# Changing a minibinder against an IS200-like transposase domain

How can a small protein hold a surface that is partly oily and partly charged? This site, on a transposase IS200-like domain-containing protein from Pseudooctadecabacter, mixes nonpolar helical side chains with arginines, acidic residues and exposed loops. A binder must cover the nonpolar parts without burying charges that lack partners. Every structure and outcome here is computed, and none has been measured.

Target sequence: MDAPQAQPVAMNFTLADLSSDLLLREVCLLRDCVAVARAQWRFEIDAAVVLPAQMQMLAVFQTGAFGVRQAMAVIRQTFADHVGRDGTMWDGPIKYREVPQEAVPVRRAFIEAAPVRMGLVSDPSDWAYSSAHRLVPQARALGVNVA

Starting binder, 94 residues: MNLEELRRLYNEAVRPKLSEEEKRFMERLLEQIEEFFREEGKEPTEEQSRAFVDLVARYPGDEDFEFYAENAQMALIYRALGERALLRFLRRIP

This is the structural model for those sequences.
Amino acid sequence: MDAPQAQPVAMNFTLADLSSDLLLREVCLLRDCVAVARAQWRFEIDAAVVLPAQMQMLAVFQTGAFGVRQAMAVIRQTFADHVGRDGTMWDGPIKYREVPQEAVPVRRAFIEAAPVRMGLVSDPSDWAYSSAHRLVPQARALGVNVA
Amino acid sequence: MNLEELRRLYNEAVRPKLSEEEKRFMERLLEQIEEFFREEGKEPTEEQSRAFVDLVARYPGDEDFEFYAENAQMALIYRALGERALLRFLRRIP
């Protein structure tokens, strides 16, 4: 009966309004919301990207599915409260997917390439709101352990 | 041809276990793999093809089957062709 092992998970935080750029406009608030969740539900961020209407995160939890759902709920609710909206601003219910250890490198690459797929930049390392940023990764500002 | 071996292994070990929806998804996913390998002028080894099939075979019926099949697809491309090729592939998928 061991505690849950470290489990990588892929989480998406998508606004219902896909044409919005609210997450970029309020990226500092979003960073603070993630910090609040990390203080309560302890997780390590492996990779993250913030797009105009979506944040994608690969993170490692040791608290099981309940901790993942609670951390996501904290981020969503805290952000919604501070921008003066409610939970309907988010697209659908909380959903995350467990990532097998062997898939972590490819899922990291997938998340970090999202700005390229959206046509925002030509190379993942050029997106300032990404753990792939080549100068000062925003993921370090979000608490991603990069060493 | 090693792409024919990939199809044969999939047809033997995975396809019989899939729902019709999962089969349709896998046809699209395999077509993407095959097209990309042809464009790159390379083929996966038998070992790499078996590893792909073994990964997908874990998840028939899983509500997140497509997510896991995509993980296997990306892992195959990464192992066979490397990170730069994976990035080229990732630009072309939805």

Each trial changes the binder and is compared with the running best, initially the starting design.

## Trial 1: R91N and I93V

What happens with shorter side chains at R91, in helix 5, and I93, in the loop beyond?

Prediction: The pair ranks far lower. R91 lies against target V116 and hydrogen bonds to the backbone of target S122, while I93 touches target F110. The variant has no reliable pose. Lost reach is a plausible cause, at either position.

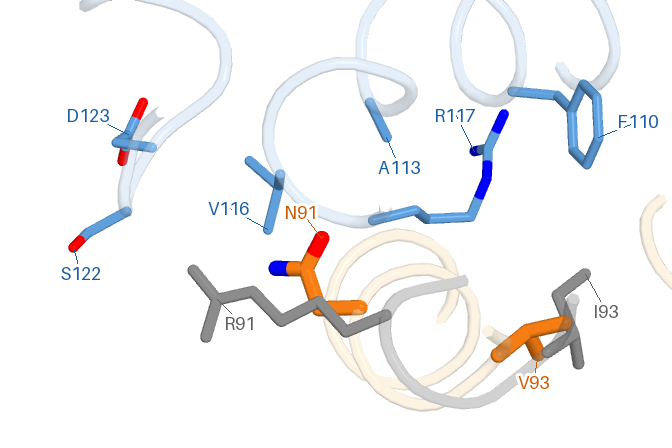
R91N and I93V near target F110, V116 and S122, with old side chains gray, new ones orange and target residues blue. Only one of the repeated predictions is pictured each time, with dashes for its possible hydrogen bonds; only those that persist from model to model count as bonds in the text.

## Trial 2: N71M

How does methionine compare with asparagine in helix 4?

Prediction: N71M is expected to help and joins the running best. N71 touches target A103 and hydrogen bonds to target R107. Methionine gives up that bond but spreads over target V99, P100 and A103, and binder Y78 gains target P105. The added nonpolar contact may outweigh the lost bond and some packing lost by binder F67 and M74.

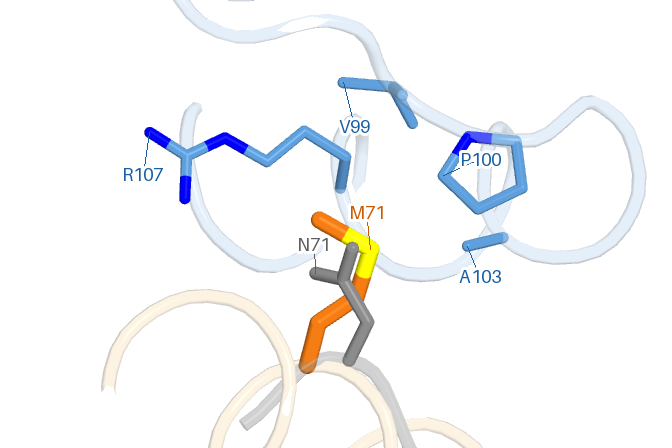
N71M beside target V99, P100, A103 and R107.

## Trial 3: M74Y

What does an aromatic ring do at position 74 of helix 4?

Prediction: M74Y is inferior by the score and is dropped. Both side chains rest against target F110, so the contacts do not explain the difference. Flexible methionine may simply fit more easily than a rigid ring.

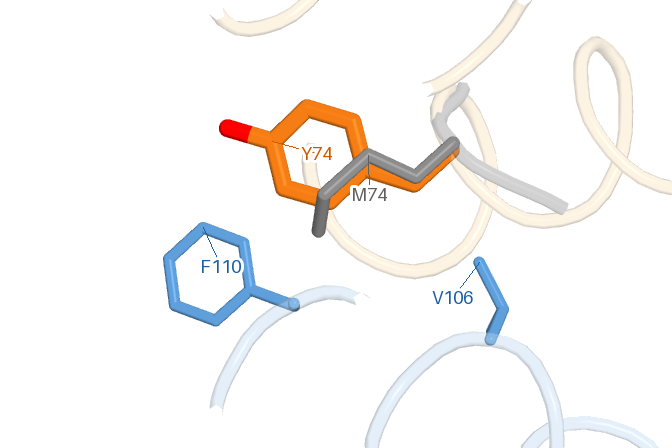
M74Y beside target V106 and F110.

## Trial 4: L90Y

And tyrosine in place of leucine in helix 5?

Prediction: L90Y is predicted to bind much more weakly. Tyrosine keeps leucine's contacts with target F110 and R117 and adds target A113, while binder A75 reaches target V106. These gains do not account for the outcome, though the bulkier ring may sit awkwardly between the helices.

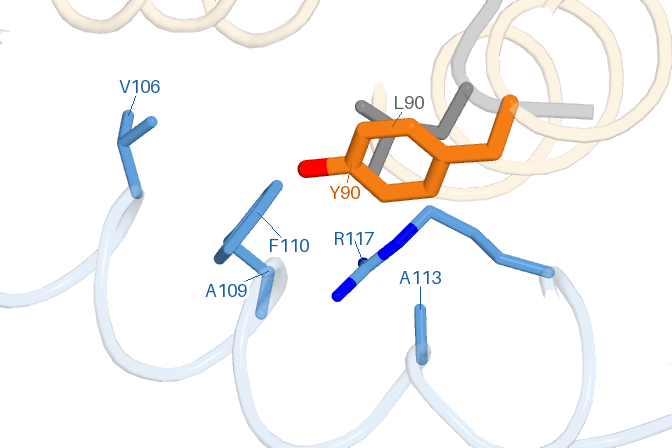
L90Y among target F110, A113 and R117.

## Trial 5: F25H and L55F

What follows from histidine in helix 2 and phenylalanine in helix 3?

Prediction: The pair ranks higher, and both changes are carried forward. Position 25 has no lasting target contact with either residue. L55 only grazes target P100 and E102, whereas F55 settles against target P100 and A103 as binder M71 loses its P100 contact. A ring suits proline's nonpolar face, but neither change is tested alone.

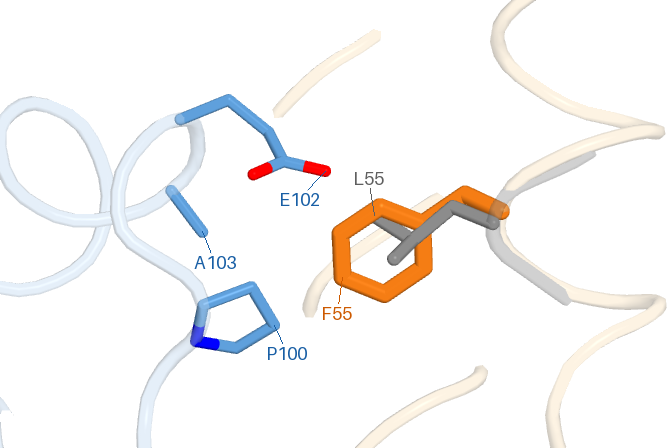
L55F beside target P100, E102 and A103.

## Trial 6: F67Q and L90A

How does the design fare with glutamine in helix 4 and alanine in helix 5?

Prediction: Together they are expected to hurt greatly. F67 lies against target R97 and R107, and L90 against target F110 and R117. The variant cannot be placed with confidence. Each change removes nonpolar surface, and this trial cannot separate their effects.

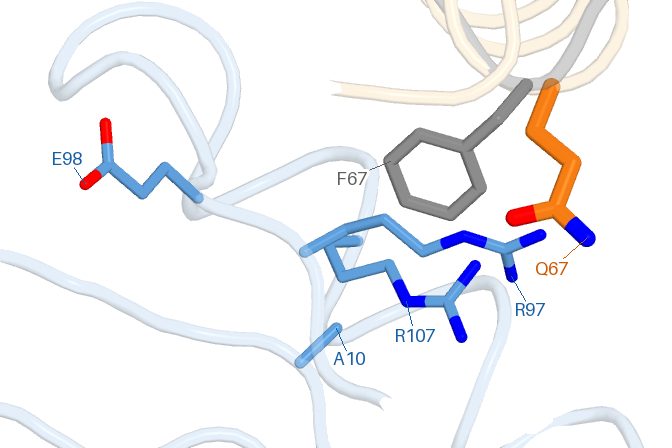
F67Q near target A10, R97 and R107, with the variant laid onto the earlier design's pose.

## Trial 7: D64Q and L90V

What about glutamine at loop position 64, with valine at 90?

Prediction: This variant is far inferior by the score. D64 forms salt bridges with target K95 and R97, while neutral glutamine keeps only packing and a hydrogen bond with R97. Valine merely brushes target F110, A113 and R117. Lost charge pairing, looser packing or both could be responsible.

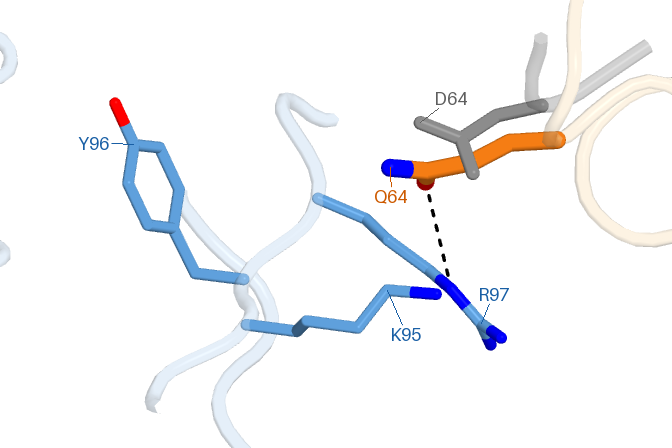
D64Q beside target K95 and R97.

## Trial 8: M74V and R84Y

How do valine in helix 4 and tyrosine in helix 5 affect the design?

Prediction: It ranks far lower, with no dependable pose. In the running best, M74 touches target F110 and R84 forms a salt bridge with target D123. Valine has less reach and tyrosine has no positive charge, so either could contribute.

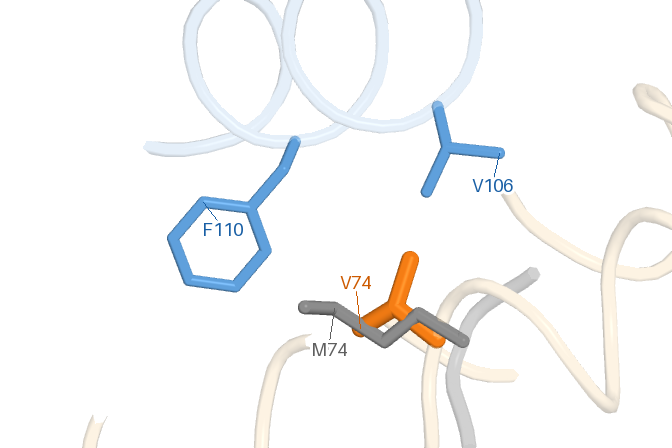
M74V near target V106 and F110.

## Trial 9: M71S

What happens when position 71 becomes serine?

Prediction: M71S is predicted to bind more tightly and enters the running best. Methionine's packing against target V99 and A103 gives way to a hydrogen bond with target R107. Binder F67 regains target A10 and V99, and F55 gains target E102, although R84 loses its salt bridge. Asparagine also bonded to R107, so serine's advantage may lie in offering that bond while leaving room for neighboring rings.

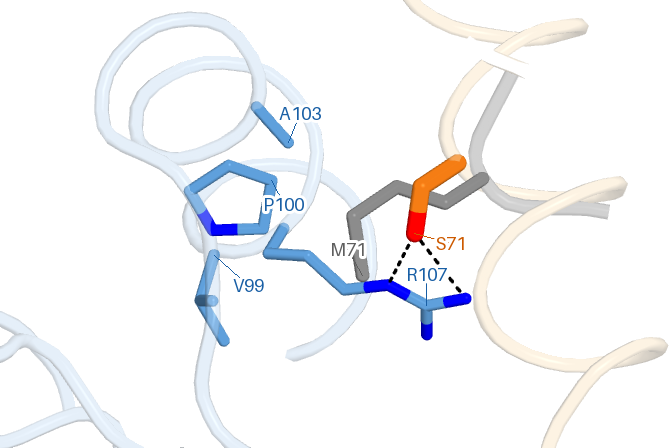
M71S near target V99, A103 and R107.

## Trial 10: F55N and I93D

What do polar residues do at 55 in helix 3 and 93 near the chain's end?

Prediction: The pair is expected to hurt badly. F55 covers target P100, E102 and A103, but asparagine only skims E102. Aspartate loses isoleucine's contact with target F110, and binder Y68 stops packing against target E98. Both replacements seem poorly matched to nonpolar surfaces, though their shares are unknown.

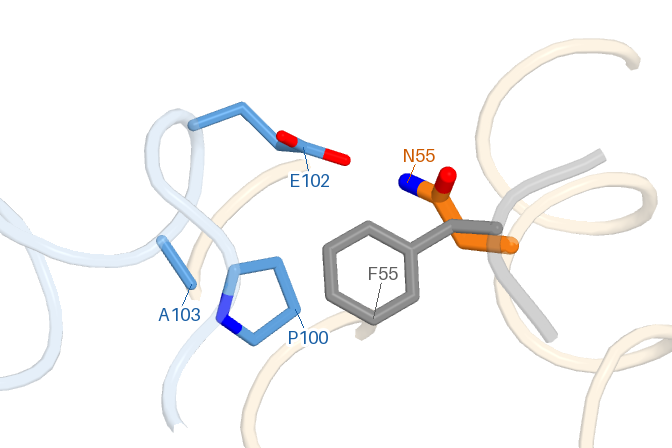
F55N near target P100, E102 and A103.

## Trial 11: F55I and F67W

Can isoleucine and tryptophan stand in for these phenylalanines?

Prediction: The variant ranks much lower, and its placement is uncertain. F55 covers the patch around target P100. F67 fits among target A10, R97, V99 and R107, with a backbone hydrogen bond to R107. Both replacements are hydrophobic, suggesting that shape matters at one or both positions.

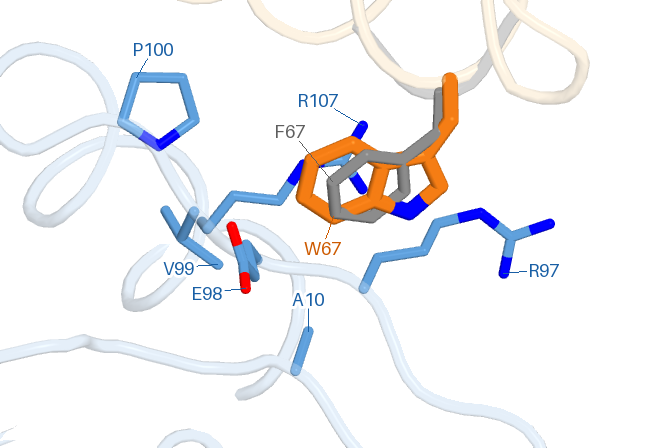
F67W near target A10, R97, V99 and R107.

## Trial 12: R58N

What is the effect of asparagine at 58 in helix 3?

Prediction: Much weaker binding is expected. R58 forms a salt bridge with target E102, whereas the short, neutral asparagine makes no stable contact. Binder F55 also loses target A103, and Y68 loses its packing and hydrogen bond with target E98. The salt bridge may therefore steady this whole region.

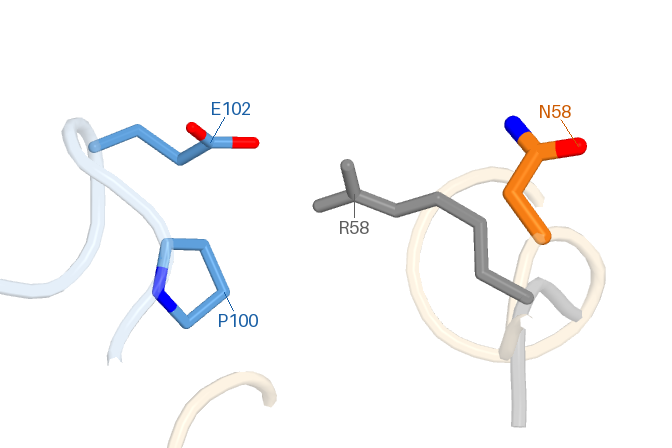
R58N near target P100 and E102.

## Trial 13: D64I and L86I

How does isoleucine do at both loop position 64 and helix 5 position 86?

Prediction: The result is far inferior by the score, and no trustworthy pose emerges. Isoleucine cannot reproduce D64's salt bridges with target K95 and R97. At 86, it alters the branching of a side chain that rests on target V106. The charge loss is a likely contributor, but is not isolated.

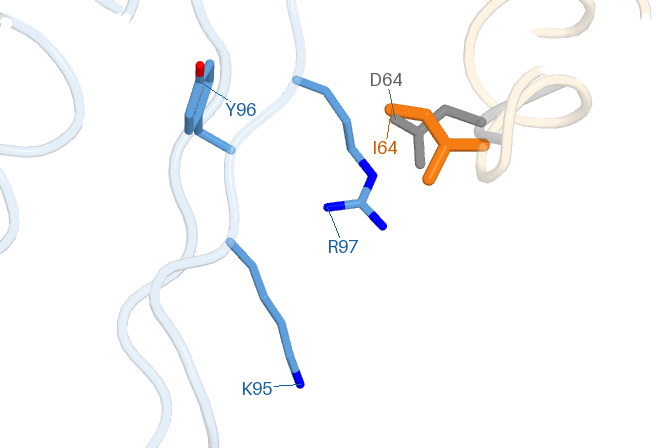
D64I near target K95 and R97.

## Trial 14: M74I and A75K

What comes of changing these neighbors in helix 4?

Prediction: The design ranks far lower and has no convincing pose. M74 now spans target V106, R107 and F110, and A75 touches V106. Isoleucine is shorter and stiffer than methionine, while lysine brings bulk and charge to a nonpolar contact. Either could disturb the fit.

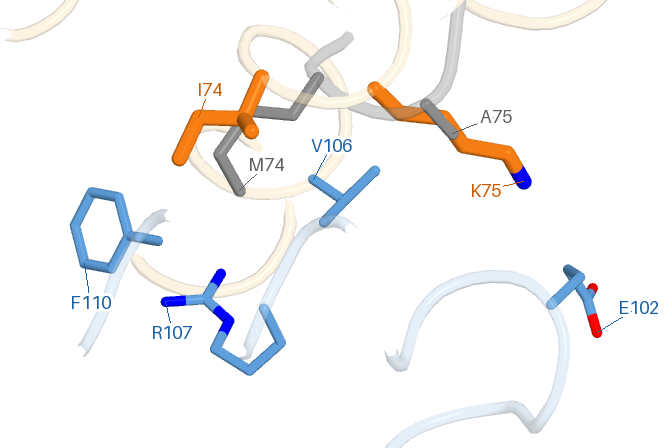
M74I and A75K near target V106, R107 and F110.

## Trial 15: Y59Q and R91E

What if loop residue 59 becomes glutamine and the charge at 91 is reversed?

Prediction: The pair is predicted to bind far more weakly. Position 59 loses only a faint contact with target P100. Glutamate at 91 still touches target V116 but loses arginine's hydrogen bond to target S122 and salt bridge with target D123. Binder F55 and L90 lose some packing, while E70 gains a salt bridge with target R107. Placing an acid near D123 is the likelier cause, though it is not tested separately.

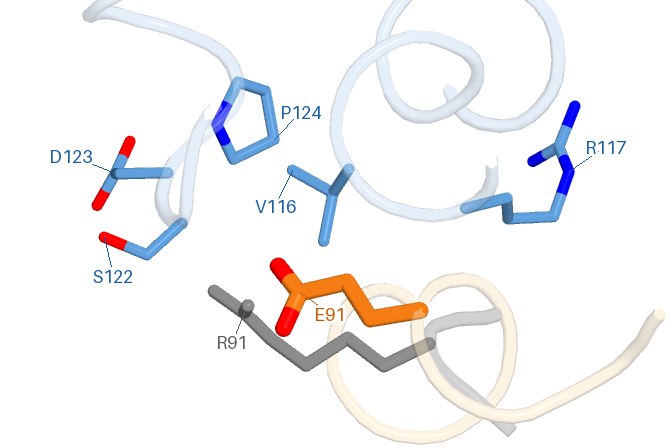
R91E beside target V116, S122 and D123.

## Trial 16: F67Q

What does glutamine at 67 do on its own?

Prediction: F67Q ranks far lower and leaves the pose unresolved. It removes the ring lying among target A10, R97, V99 and R107. The backbone hydrogen bond to R107 does not chemically require phenylalanine, so lost ring packing is the more plausible explanation.

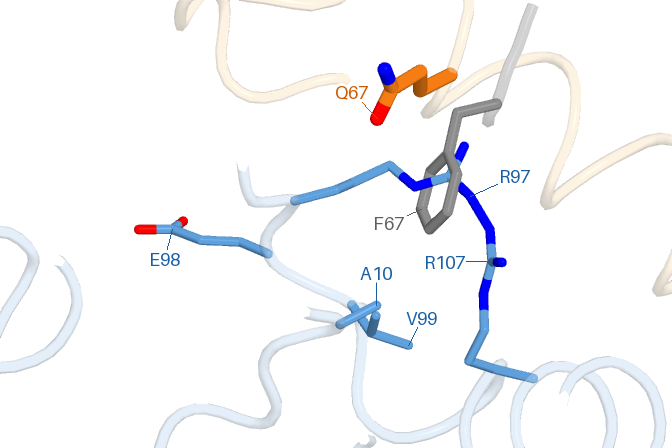
F67Q near target A10, R97, V99 and R107.

## What does this target want from a binder?

The overall best, from trial 9, carries F25H, L55F and N71S. It ranks far higher than the start and has a confidently predicted interface.

Final sequence: MNLEELRRLYNEAVRPKLSEEEKRHMERLLEQIEEFFREEGKEPTEEQSRAFVDFVARYPGDEDFEFYAESAQMALIYRALGERALLRFLRRIP

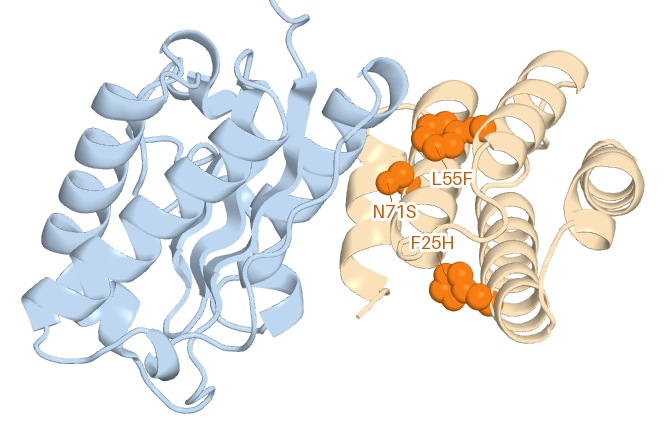
The final complex, with the target pale blue, the binder pale orange and side chains that differ from the start as orange spheres.

The predictions favor a nonpolar center with matched charges around it. On the binder, they support phenylalanine at 67 beside target V99, flexible methionine at 74 and leucine at 90 against target F110, and a small hydrogen-bonding serine at 71 facing target R107. Arginine at 58 pairs with target E102.

Evidence from paired changes is less certain, but favors F55 over target P100, acidic D64 beside target K95 and R97, and basic R91 beside target D123. Small A75 and nonpolar L86 and I93 complete the packing around target V106 and F110. Binder Y68 and Y78 also make contacts but are never varied.

The predictions argue against tyrosine at 74 or 90, glutamine at 67 and asparagine at 58, and more tentatively against removing the charges at 64 and 91. Extra contact alone does not ensure a higher rank.